The target was glycerol-3-phosphate dehydrogenase from Clostridia.

Target sequence: MKITVIGCGRWGSFIAWYLNKIGNDVTLYGRESSKKFQQFKNTRTNGMIELPESIKLSSDLAVTQKSEIIVISVGAQVFRNVLEELKEYNLKDKIFVLCMKGIEIESTERLSEIAEANVDYSNRIAVWLGPGHVQEFYRGVPNCMVIDSKNEACKKFLVEKFTSPLIRFYYGNDLLGNEIGAAAKNVIGIAAGALDGLGLTSLKGALMSRGTREVSRLIEKMGGNPFSAYGLCHLGDYEATVFSQFSNNRKFGESLVKGEKFDKLAEGYYTSKAMMKLKEEYKVDLPITEAVYNVCFNKRDAKEEIENLFLRSIKNEFA

Starting minibinder sequence: MTVKQVKEYFEELLEAQRAKPNTALKKGVPTAFKTDEETERYLEIHRGIQNEYIAELEEKERAAQ

Co-folded model of the target and the binder:
């Protein structure tokens, strides 16, 4: 298959590597002005993976016209702009595979909704979500992931073509729930980092339990299946999200507590704001999300928010 | 999905997660956990959360009969 991967960050570059490894004709797209893209052009590595010579590099979106599959892995808040740039190429009969996790703040839309509204109707939309770190996959440590789509034939096709001994794909059955679950885990990741920074790592079990329940309530209120919070896109991604040294959201949460700068993208920061809008729209209680939001956007003290969330409330229940 | 199908799916996920530390160790890949005790503690919490959800589904099934 001819595949263009749009976005040369950590995940996008891995996806290009993986799809090439399983036998596809892959082009990795990045903006000419992108520091990450220039690093790949100059050295073929970002320090985590090395791109074999068979992977083409391009800064020209016209390459998408020759592709059968267009994989997108960019920041959630810039995804709409990428789709707008793609409009001039009149893409038809393509499969769009969305690999990023997030909710657009301004619209509160899921990324598959944005794609469906902004590409020609002949195109099919799927998501690729679930657990795993680039560092693990690249070193040959396998995992299970999810492909979901409103188009059943597209979903079956992608699972068949993308499955390998390294990544086994499960067939998703709740596009809304899987997307919300995947985005929301990044907010839980920030809370986990806050626990690390406060020396309260013993509360990570309570965070996992309450986080999963909180997100299941949101999914259900939005019309999805609460089961999705307990699957691969959310609870099943908690090892990576809550504990891994590689999680940017966890690192960001830790940096907030320590008063340190963090210069990488933490999608949970933006997702927490989007989820607070969803909280109001669907009238659902999201205490962990609210605590994260308050620390990130309202300059609330992280220690006080975490203590109120886990310690003072628990004492009141037992008093 | 039926409660039986949910249980089967959850067990399959836990088996994959239990196997991963051994594969990572063979590959020399840093894991989230430094010890087998930490890994088992994580898996116990994860299974506990899954079991709570299963129990809710079973209760709903009984209430609907």
């Amino acid at each position: 298959m001819k595949i263009t991967v749009i976005g040369c960050g950590r995940w996008g570059s891995f996806i290009a590597w993986y799809l090439n490894k399983i036998g596809n004709d892959v082009t990795l797209y990045g903006r000419e002005s992108s520091k990450k893209f220039q690093q790949f052009k100059n050295t073929r590595t970002n320090g985590m993976i090395e791109l074999p010579e068979s992977i083409k590099l391009s800064s020209d979106l016209a390459v998408t016209q020759k592709s059968e599959i267009i994989v997108i892995s960019v920041g959630a808040q810039v995804f709409r702009n990428v789709l707008e740039e793609l409009k001039e190429y009149n893409l038809k009969d393509k499969i769009f595979v969305l690999c990023m996790k997030g909710i657009e703040i301004e619209s509160t839309e899921r990324l598959s909704e944005i794609a469906e509204a902004n590409v020609d109707y002949s195109n099919r939309i799927a998501v690729w979500l679930g657990p795993g770190h680039v560092q693990e996959f690249y070193r040959g440590v396998p995992n299970c992931m999810v492909i979901d789509s409103k188009n059943e034939a597209c979903k079956k096709f992608l699972v068949e073509k993308f499955t390998s001994p390294l990544i086994r794909f499960y067939y998703g059955n709740d596009l809304l729930g899987n997307e919300i679950g995947a985005a929301a885990k990044n907010v839980i990741g920030i809370a986990a980092g806050a626990l690390d920074g406060l020396g309260l790592t013993s509360l990570k079990g309570a965070l996992m339990s309450r986080g999963t329940r909180e997100v299941s309530r949101l999914i259900e209120k939005m019309g999805g299946n609460p089961f999705s919070a307990y699957g691969l896109c959310h609870l099943g991604d908690y090892e990576a999200t809550v504990f891994s040294q590689f999680s940017n959201n966890r690192k960001f949460g830790e940096s907030l507590v320590k008063g340190e700068k963090f210069d990488k993208l933490a999608e949970g920061y933006y997702t927490s704001k989007a989820m607070m809008k969803l909280k109001e729209e669907y009238k659902v209680d999201l205490p962990i999300t609210e605590a994260v939001y308050n620390v990130c956007f309202n300059k609330r003290d992280a220690k006080e928010e975490i203590e109120n969330l886990f310690l003072r409330s628990i004492k009141n229940e037992f008093a | 999905m039926t409660v039986k199908q949910v249980k089967e799916y959850f067990e399959e996920l836990l088996e994959a997660q239990r196997a991963k530390p051994n594969t990572a160790l063979k590959k020399g890949v840093p894991t989230a956990f430094k010890t087998d005790e930490e890994t088992e503690r994580y898996l116990e919490i994860h299974r506990g959360i899954q079991n709570e959800y299963i129990a809710e589904l079973e209760e709903k099934e009984r209430a609907a009969q």

All structures and effects on binding reported here were computed, and none was measured in an experiment.

## Candidate 1: F10I and Y42S

Two aromatic binder residues were replaced together. F10, in helix 1, had packed against target F227 and Y230. Y42, in helix 2, had contacted target M208, Y238, E239 and F243 and hydrogen-bonded to the E239 backbone. The predicted effect was strongly negative, and the starting design remained the baseline. The candidate could not be placed reliably on the target. Removing both rings probably cost too much buried surface, although their individual contributions could not be separated.

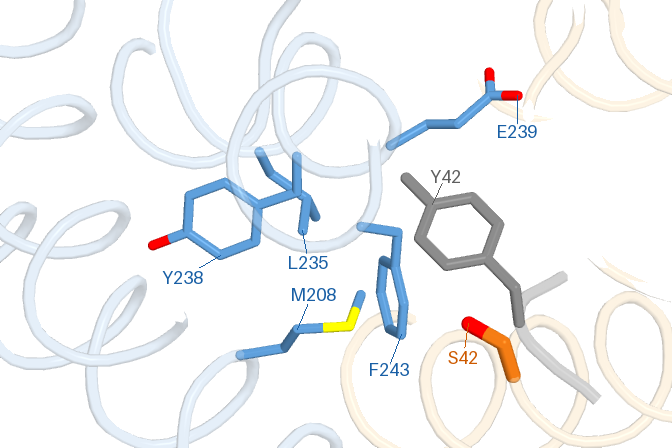
Y42S overlaid on the baseline pose near target M208, Y238, E239 and F243, with the old side chain gray, the new one orange and target residues blue. In every panel, a dashed line is a polar contact in that particular model; the text follows the consensus of the predictions, so the two can differ.

## Candidate 2: I49R

Binder I49, in helix 2, had nestled among target M208, S209, T212, Y230 and L235. Arginine there had a large negative predicted effect. It retained M208, S209 and L235 but lost T212 and Y230. This largely nonpolar site probably suited a compact hydrophobic side chain better than a long one whose charge needs water or an acidic partner.

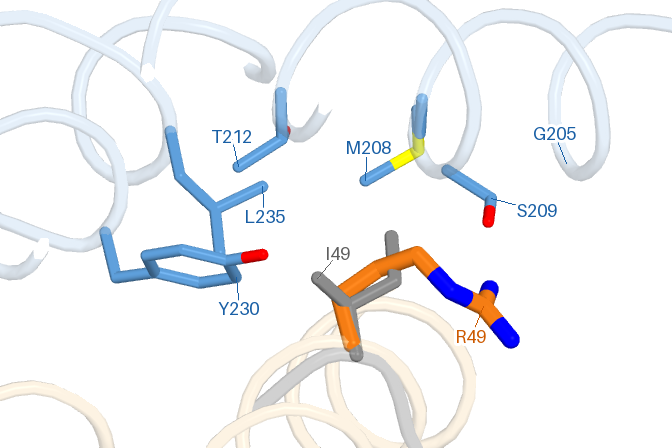
I49R among target M208, S209, T212, Y230 and L235.

## Candidate 3: G28D

G28, in the loop between the binder's helices, had only grazed target R139. With aspartate, the predicted effect was strongly negative. No reliable binding geometry emerged, despite the prospect of pairing with the arginine. The contacts did not explain this, but the loop may have needed a backbone conformation that glycine adopts more easily than other residues.

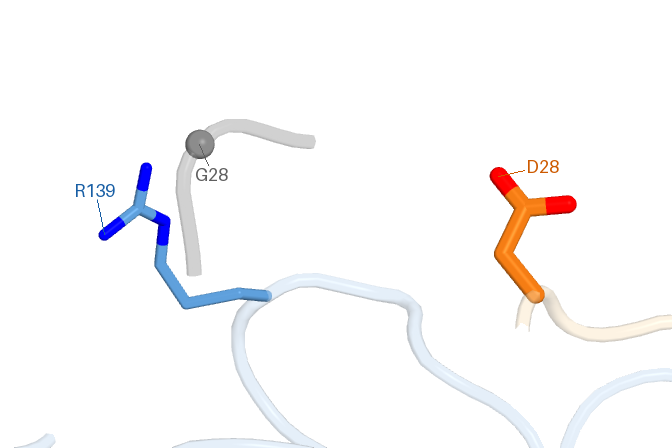
G28D overlaid on the baseline pose beside target R139.

## Candidate 4: I45T

In helix 2, binder I45 had rested against target G205 and M208. The predicted effect of threonine was neutral, so the baseline was kept. T45 made the same contacts, suggesting that a smaller, more polar side chain with similar branching could cover this spot adequately.

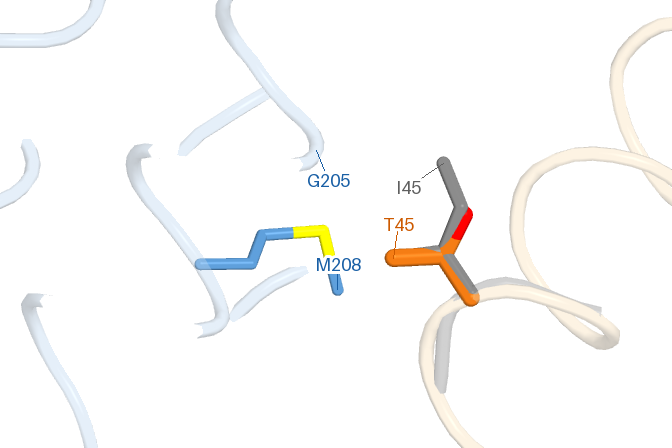
I45T next to target G205 and M208.

## Candidate 5: A32Q

The binder's loop residue A32 had packed against target F243. Glutamine had no appreciable predicted effect and was not adopted. Q32 kept F243 and reached target S244, while the backbone of binder G28 gained a hydrogen bond to target R139. The site evidently had room for a longer polar side chain, though the added contacts brought no net advantage.

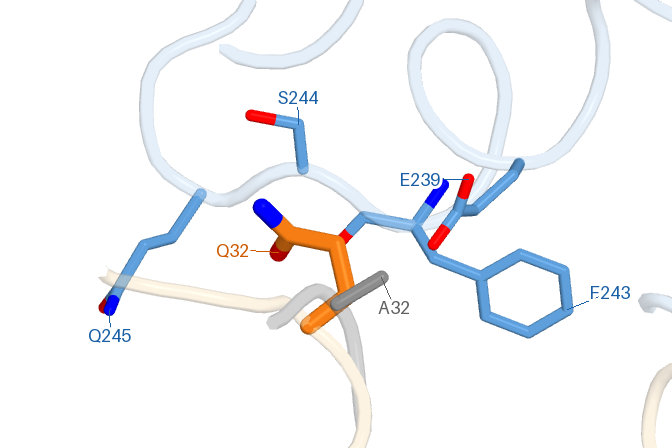
A32Q with target E239, F243, S244 and Q245.

## Candidate 6: Y9L and F10Q

These replacements altered neighbors in binder helix 1. Y9 had lain against target Y170 and F227, and F10 against F227 and Y230. Together they had a large negative predicted effect, and the binder's position became uncertain. The aromatic target patch had probably depended on at least one of the two rings, but this candidate could not show which.

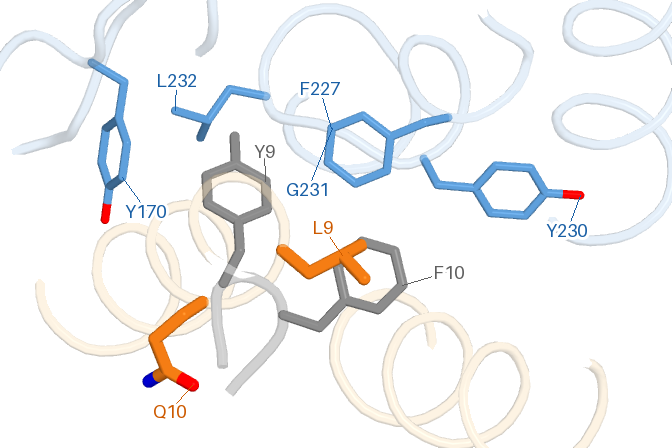
Y9L and F10Q overlaid on the baseline pose near target Y170, F227, Y230, G231 and L232.

## Candidate 7: L13M and H46L

Binder L13, in helix 1, had touched target Y170 and L232, while H46, in helix 2, had touched target L235. The predicted effect was positive, and this candidate became the baseline, carrying both replacements forward.

M13 kept L232 and exchanged Y170 for G236, L46 stayed on L235, and binder Y9 gained packing against L232. Flexible methionine may have fitted the surface near G236 better, and leucine may have been a better partner than polar histidine for nonpolar L235. Neither replacement was tested alone, so the gain belonged to the pair.

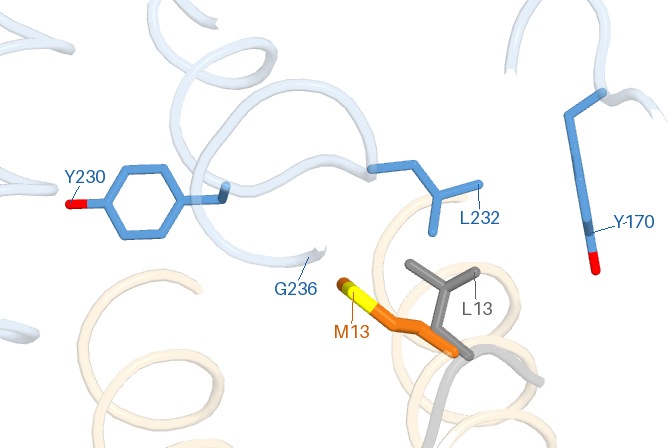
L13M near target Y170, Y230, L232 and G236.

## Candidate 8: N22R

N22, in binder helix 1, had made no persistent contact with the target. Arginine produced a positive predicted effect and joined M13 and L46 in the new baseline.

R22 also lacked a lasting contact, but nearby binder residues gained packing: Q17 against target G236, K20 against E136 and T23 against V141. Binder K27 lost its packing on G140. The benefit therefore appeared indirect. Arginine favors helices more than asparagine does and may have steadied this end of helix 1.

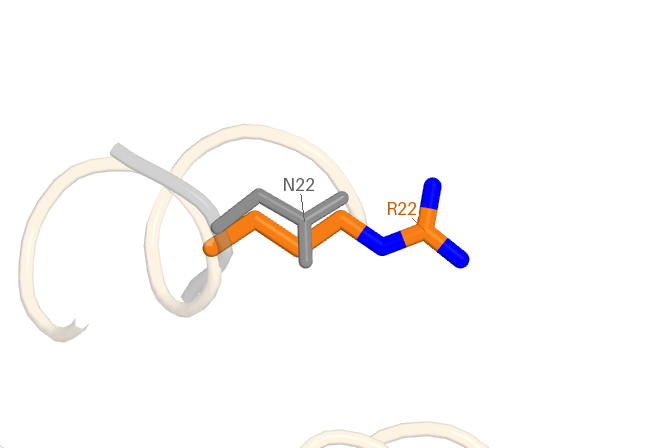
N22R, with no target residue close enough to be drawn.

## Candidate 9: F10A and F33L

Binder F10 had packed against target F227 and Y230, and the loop residue F33 against target E239 and F243. For this pair, the predicted effect was negative. A10 made no stable contact, and L33 retained only E239. Elsewhere, binder M13 reached target G231, Y53 reached P226, and Q50 hydrogen-bonded to the Y230 backbone. These additions apparently failed to offset the aromatic packing lost at the two sites.

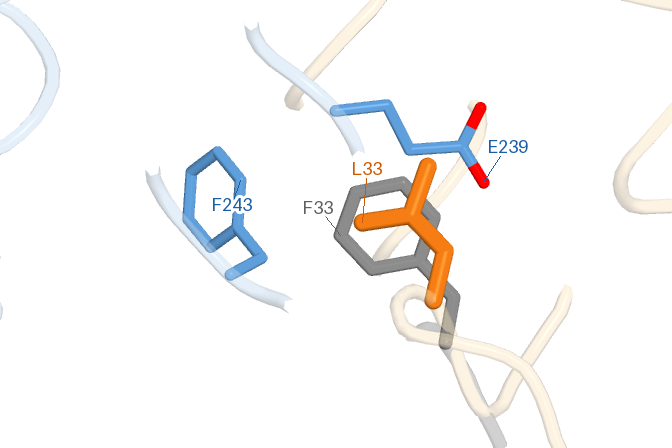
F33L beside target E239 and F243.

## Candidate 10: E12A and P30A

In helix 1, binder E12 had hydrogen-bonded to target Y170, and in the loop, P30 had packed against target F246. The two alanines had a negative predicted effect. A12 lost the hydrogen bond, and A30 only brushed Q245 and F246. Binder K27 gained packing on target V141, but Q17 lost its packing and backbone hydrogen bond at G236, and T31 lost its hydrogen bond to E136. The missing carboxylate, a looser loop without proline, or both could have been responsible.

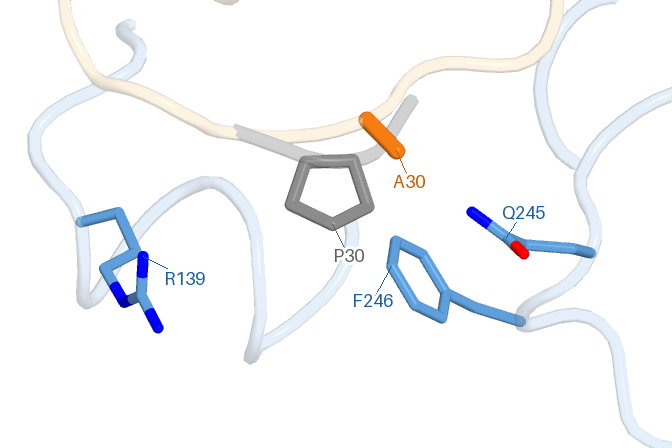
P30A near target R139, Q245 and F246.

## Candidate 11: E52Q

Binder E52, in helix 2, had made only glancing contact with target S209 and R213. Removing its charge with glutamine had a negligible predicted effect, and the baseline stood. Q52 remained loosely near S209 alone, suggesting that the glutamate's proximity to R213 had contributed little.

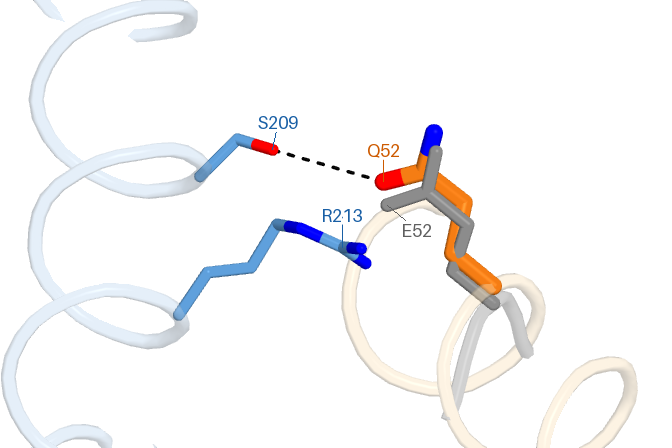
E52Q near target S209 and R213.

## Candidate 12: M13S

Binder M13 had spanned target L232 and G236. Shortening it to serine gave a negative predicted effect. S13 scarcely reached L232, and binder Q17 lost both its packing and its hydrogen bond at G236. A new salt bridge between binder E12 and target R168 did not compensate. Position 13 appeared to need a longer nonpolar side chain, which may also have helped hold Q17 in place.

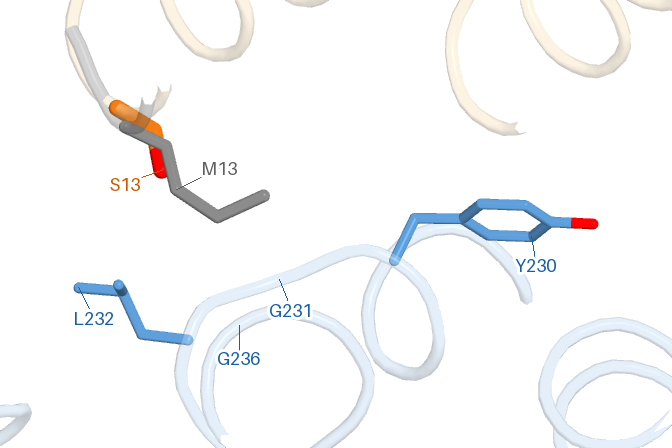
M13S with target Y230, G231, L232 and G236.

## Candidate 13: K27N

At the end of binder helix 1, K27 had lightly touched target R139, G140 and V141. The predicted effect of asparagine was negative. N27 packed against V141 and hydrogen-bonded to the R139 backbone, and the binder's G28 backbone also bonded to R139. However, binder Q17 lost its interactions with G236, and K20 lost its packing on V141. The short side chain may have made its local contacts at the cost of shifting the helix.

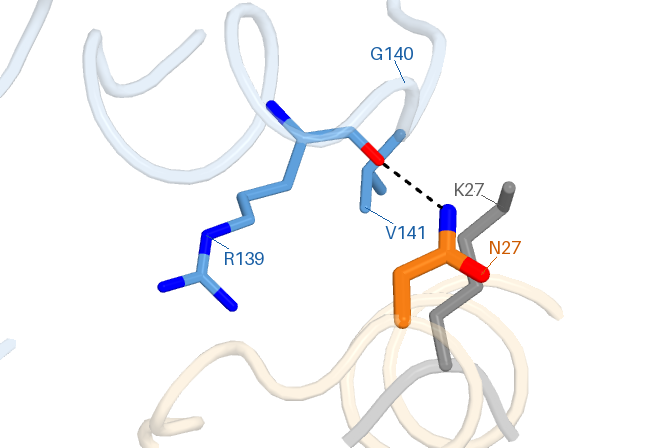
K27N beside target R139, G140 and V141.

## Candidate 14: L46M

Binder L46 had packed against target L235. Methionine was neutral in its predicted effect, and leucine was retained. M46 preserved the L235 contact, while binder M13 additionally reached target G231. Either hydrophobic side chain seemed sufficient to cover L235.

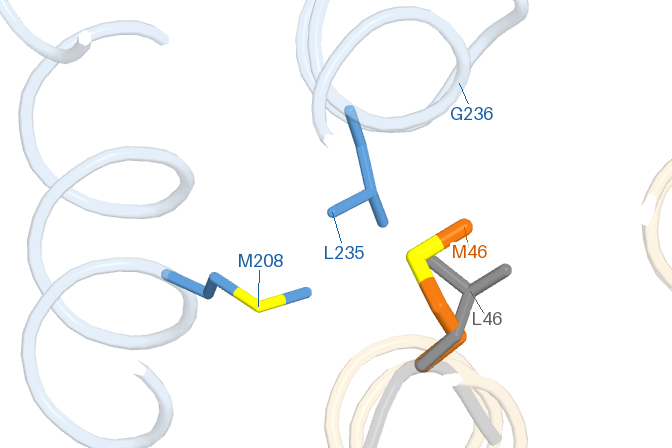
L46M near target M208, L235 and G236.

## Candidate 15: F10V

This candidate changed only binder F10, whose ring had lain against target F227 and Y230. Valine had a strongly negative predicted effect, leaving no dependable model of the complex. The result showed that position 10 mattered in its own right, probably through aromatic packing. Size alone was not the explanation, since the candidate containing the smaller A10 had suffered less. Valine's branching near the backbone, shared by the isoleucine tried earlier, may also have disfavored the helix.

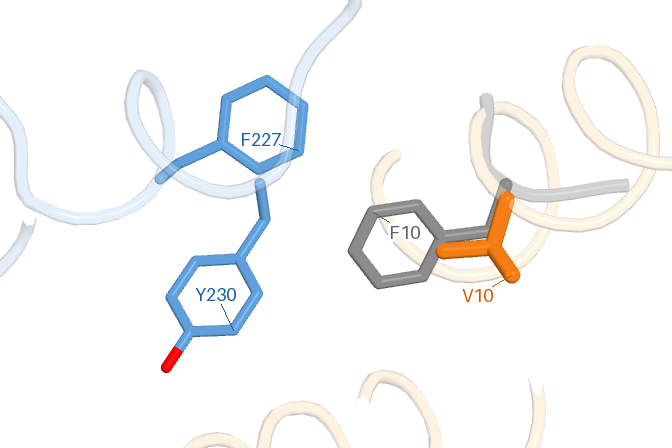
F10V overlaid on the baseline pose beside target F227 and Y230.

## Candidate 16: K27Q

Binder K27, which had skimmed target R139, G140 and V141, was replaced with glutamine. The predicted effect was essentially nil, and lysine stayed. Q27 kept the same light contacts. Losing the positive charge was thus tolerated, suggesting that asparagine's penalty had come from its shorter reach or weaker helix preference.

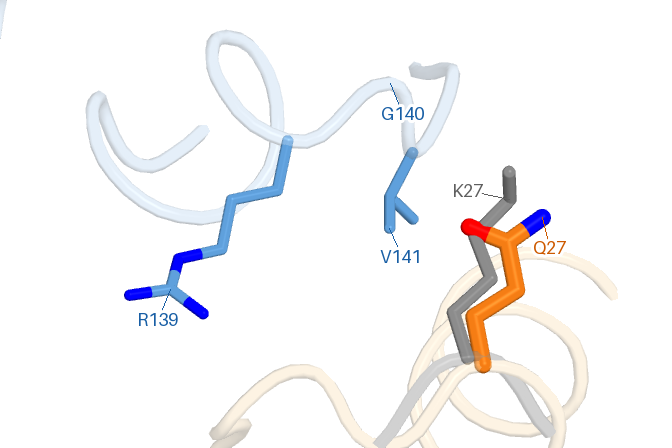
K27Q beside target R139, G140 and V141.

## Candidate 17: M13H and F33H

Binder M13 had contacted target L232 and G236, and F33 had contacted target E239 and F243. Histidine at both positions had a large negative predicted effect. H33 kept its packing partners and added a hydrogen bond to E239, whereas H13 lost L232. Binder Q17 again lost its interactions with G236, and K20 lost its packing on E136. The resemblance to M13S suggested a poor fit at position 13, although a cost from the more polar ring at position 33 could not be excluded.

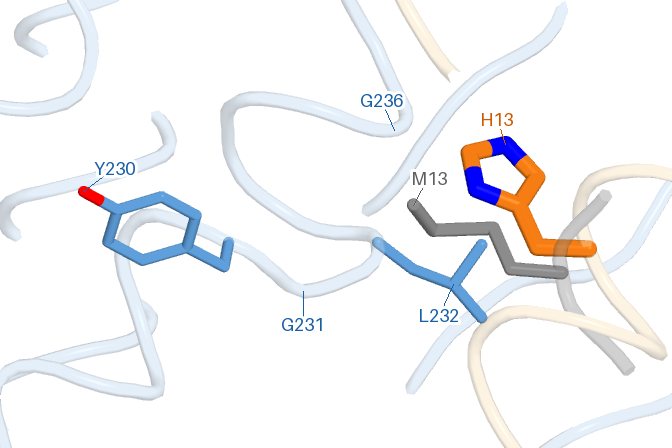
M13H near target Y230, G231, L232 and G236.

## Final design and target preferences

Candidate 8, carrying L13M, N22R and H46L, was the best overall, with a confidently modelled interface and a large positive predicted effect relative to the start.

Final sequence: MTVKQVKEYFEEMLEAQRAKPRTALKKGVPTAFKTDEETERYLEILRGIQNEYIAELEEKERAAQ

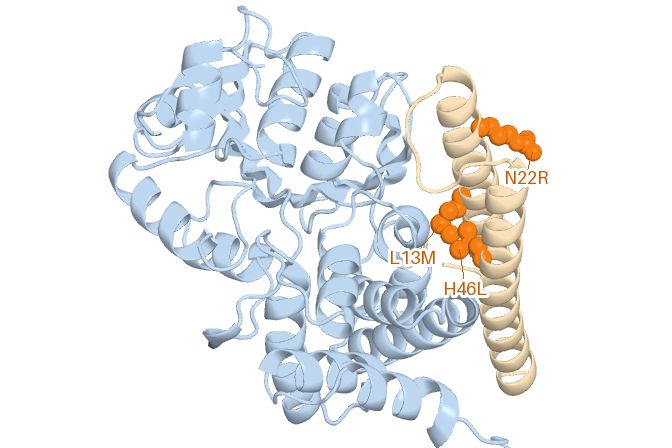
The final complex, with the target pale blue, the binder pale orange and side chains that differ from the start shown as orange spheres.

The predictions favored a hydrophobic interface shared by both binder helices. Its best-supported requirements were phenylalanine at position 10 against target F227 and Y230, a long nonpolar residue at 13 against L232 and G236, and a compact hydrophobic residue at 49 near M208 and L235. Leucine and methionine served equally at 46. Binder Y9 and Y53 also covered target F227, while F33 and Y42 covered E239 and F243, although none of these four was tested alone.

Polar contacts completed the modelled interface: binder E12 with target Y170, Q17 with the G236 backbone, K20 with E136 and E239, T31 with E136, and E56 with R213. Every candidate that lost the Q17 hydrogen bond fared worse than its baseline. Away from direct contact, the predictions favored arginine at 22 and keeping glycine at 28, and they tolerated Q27, Q32, T45 and Q52. They argued against removing interface aromatics, placing serine at 13 or arginine at 49, and introducing asparagine at 27 or aspartate at 28. New polar contacts did not rescue candidates that had lost established packing.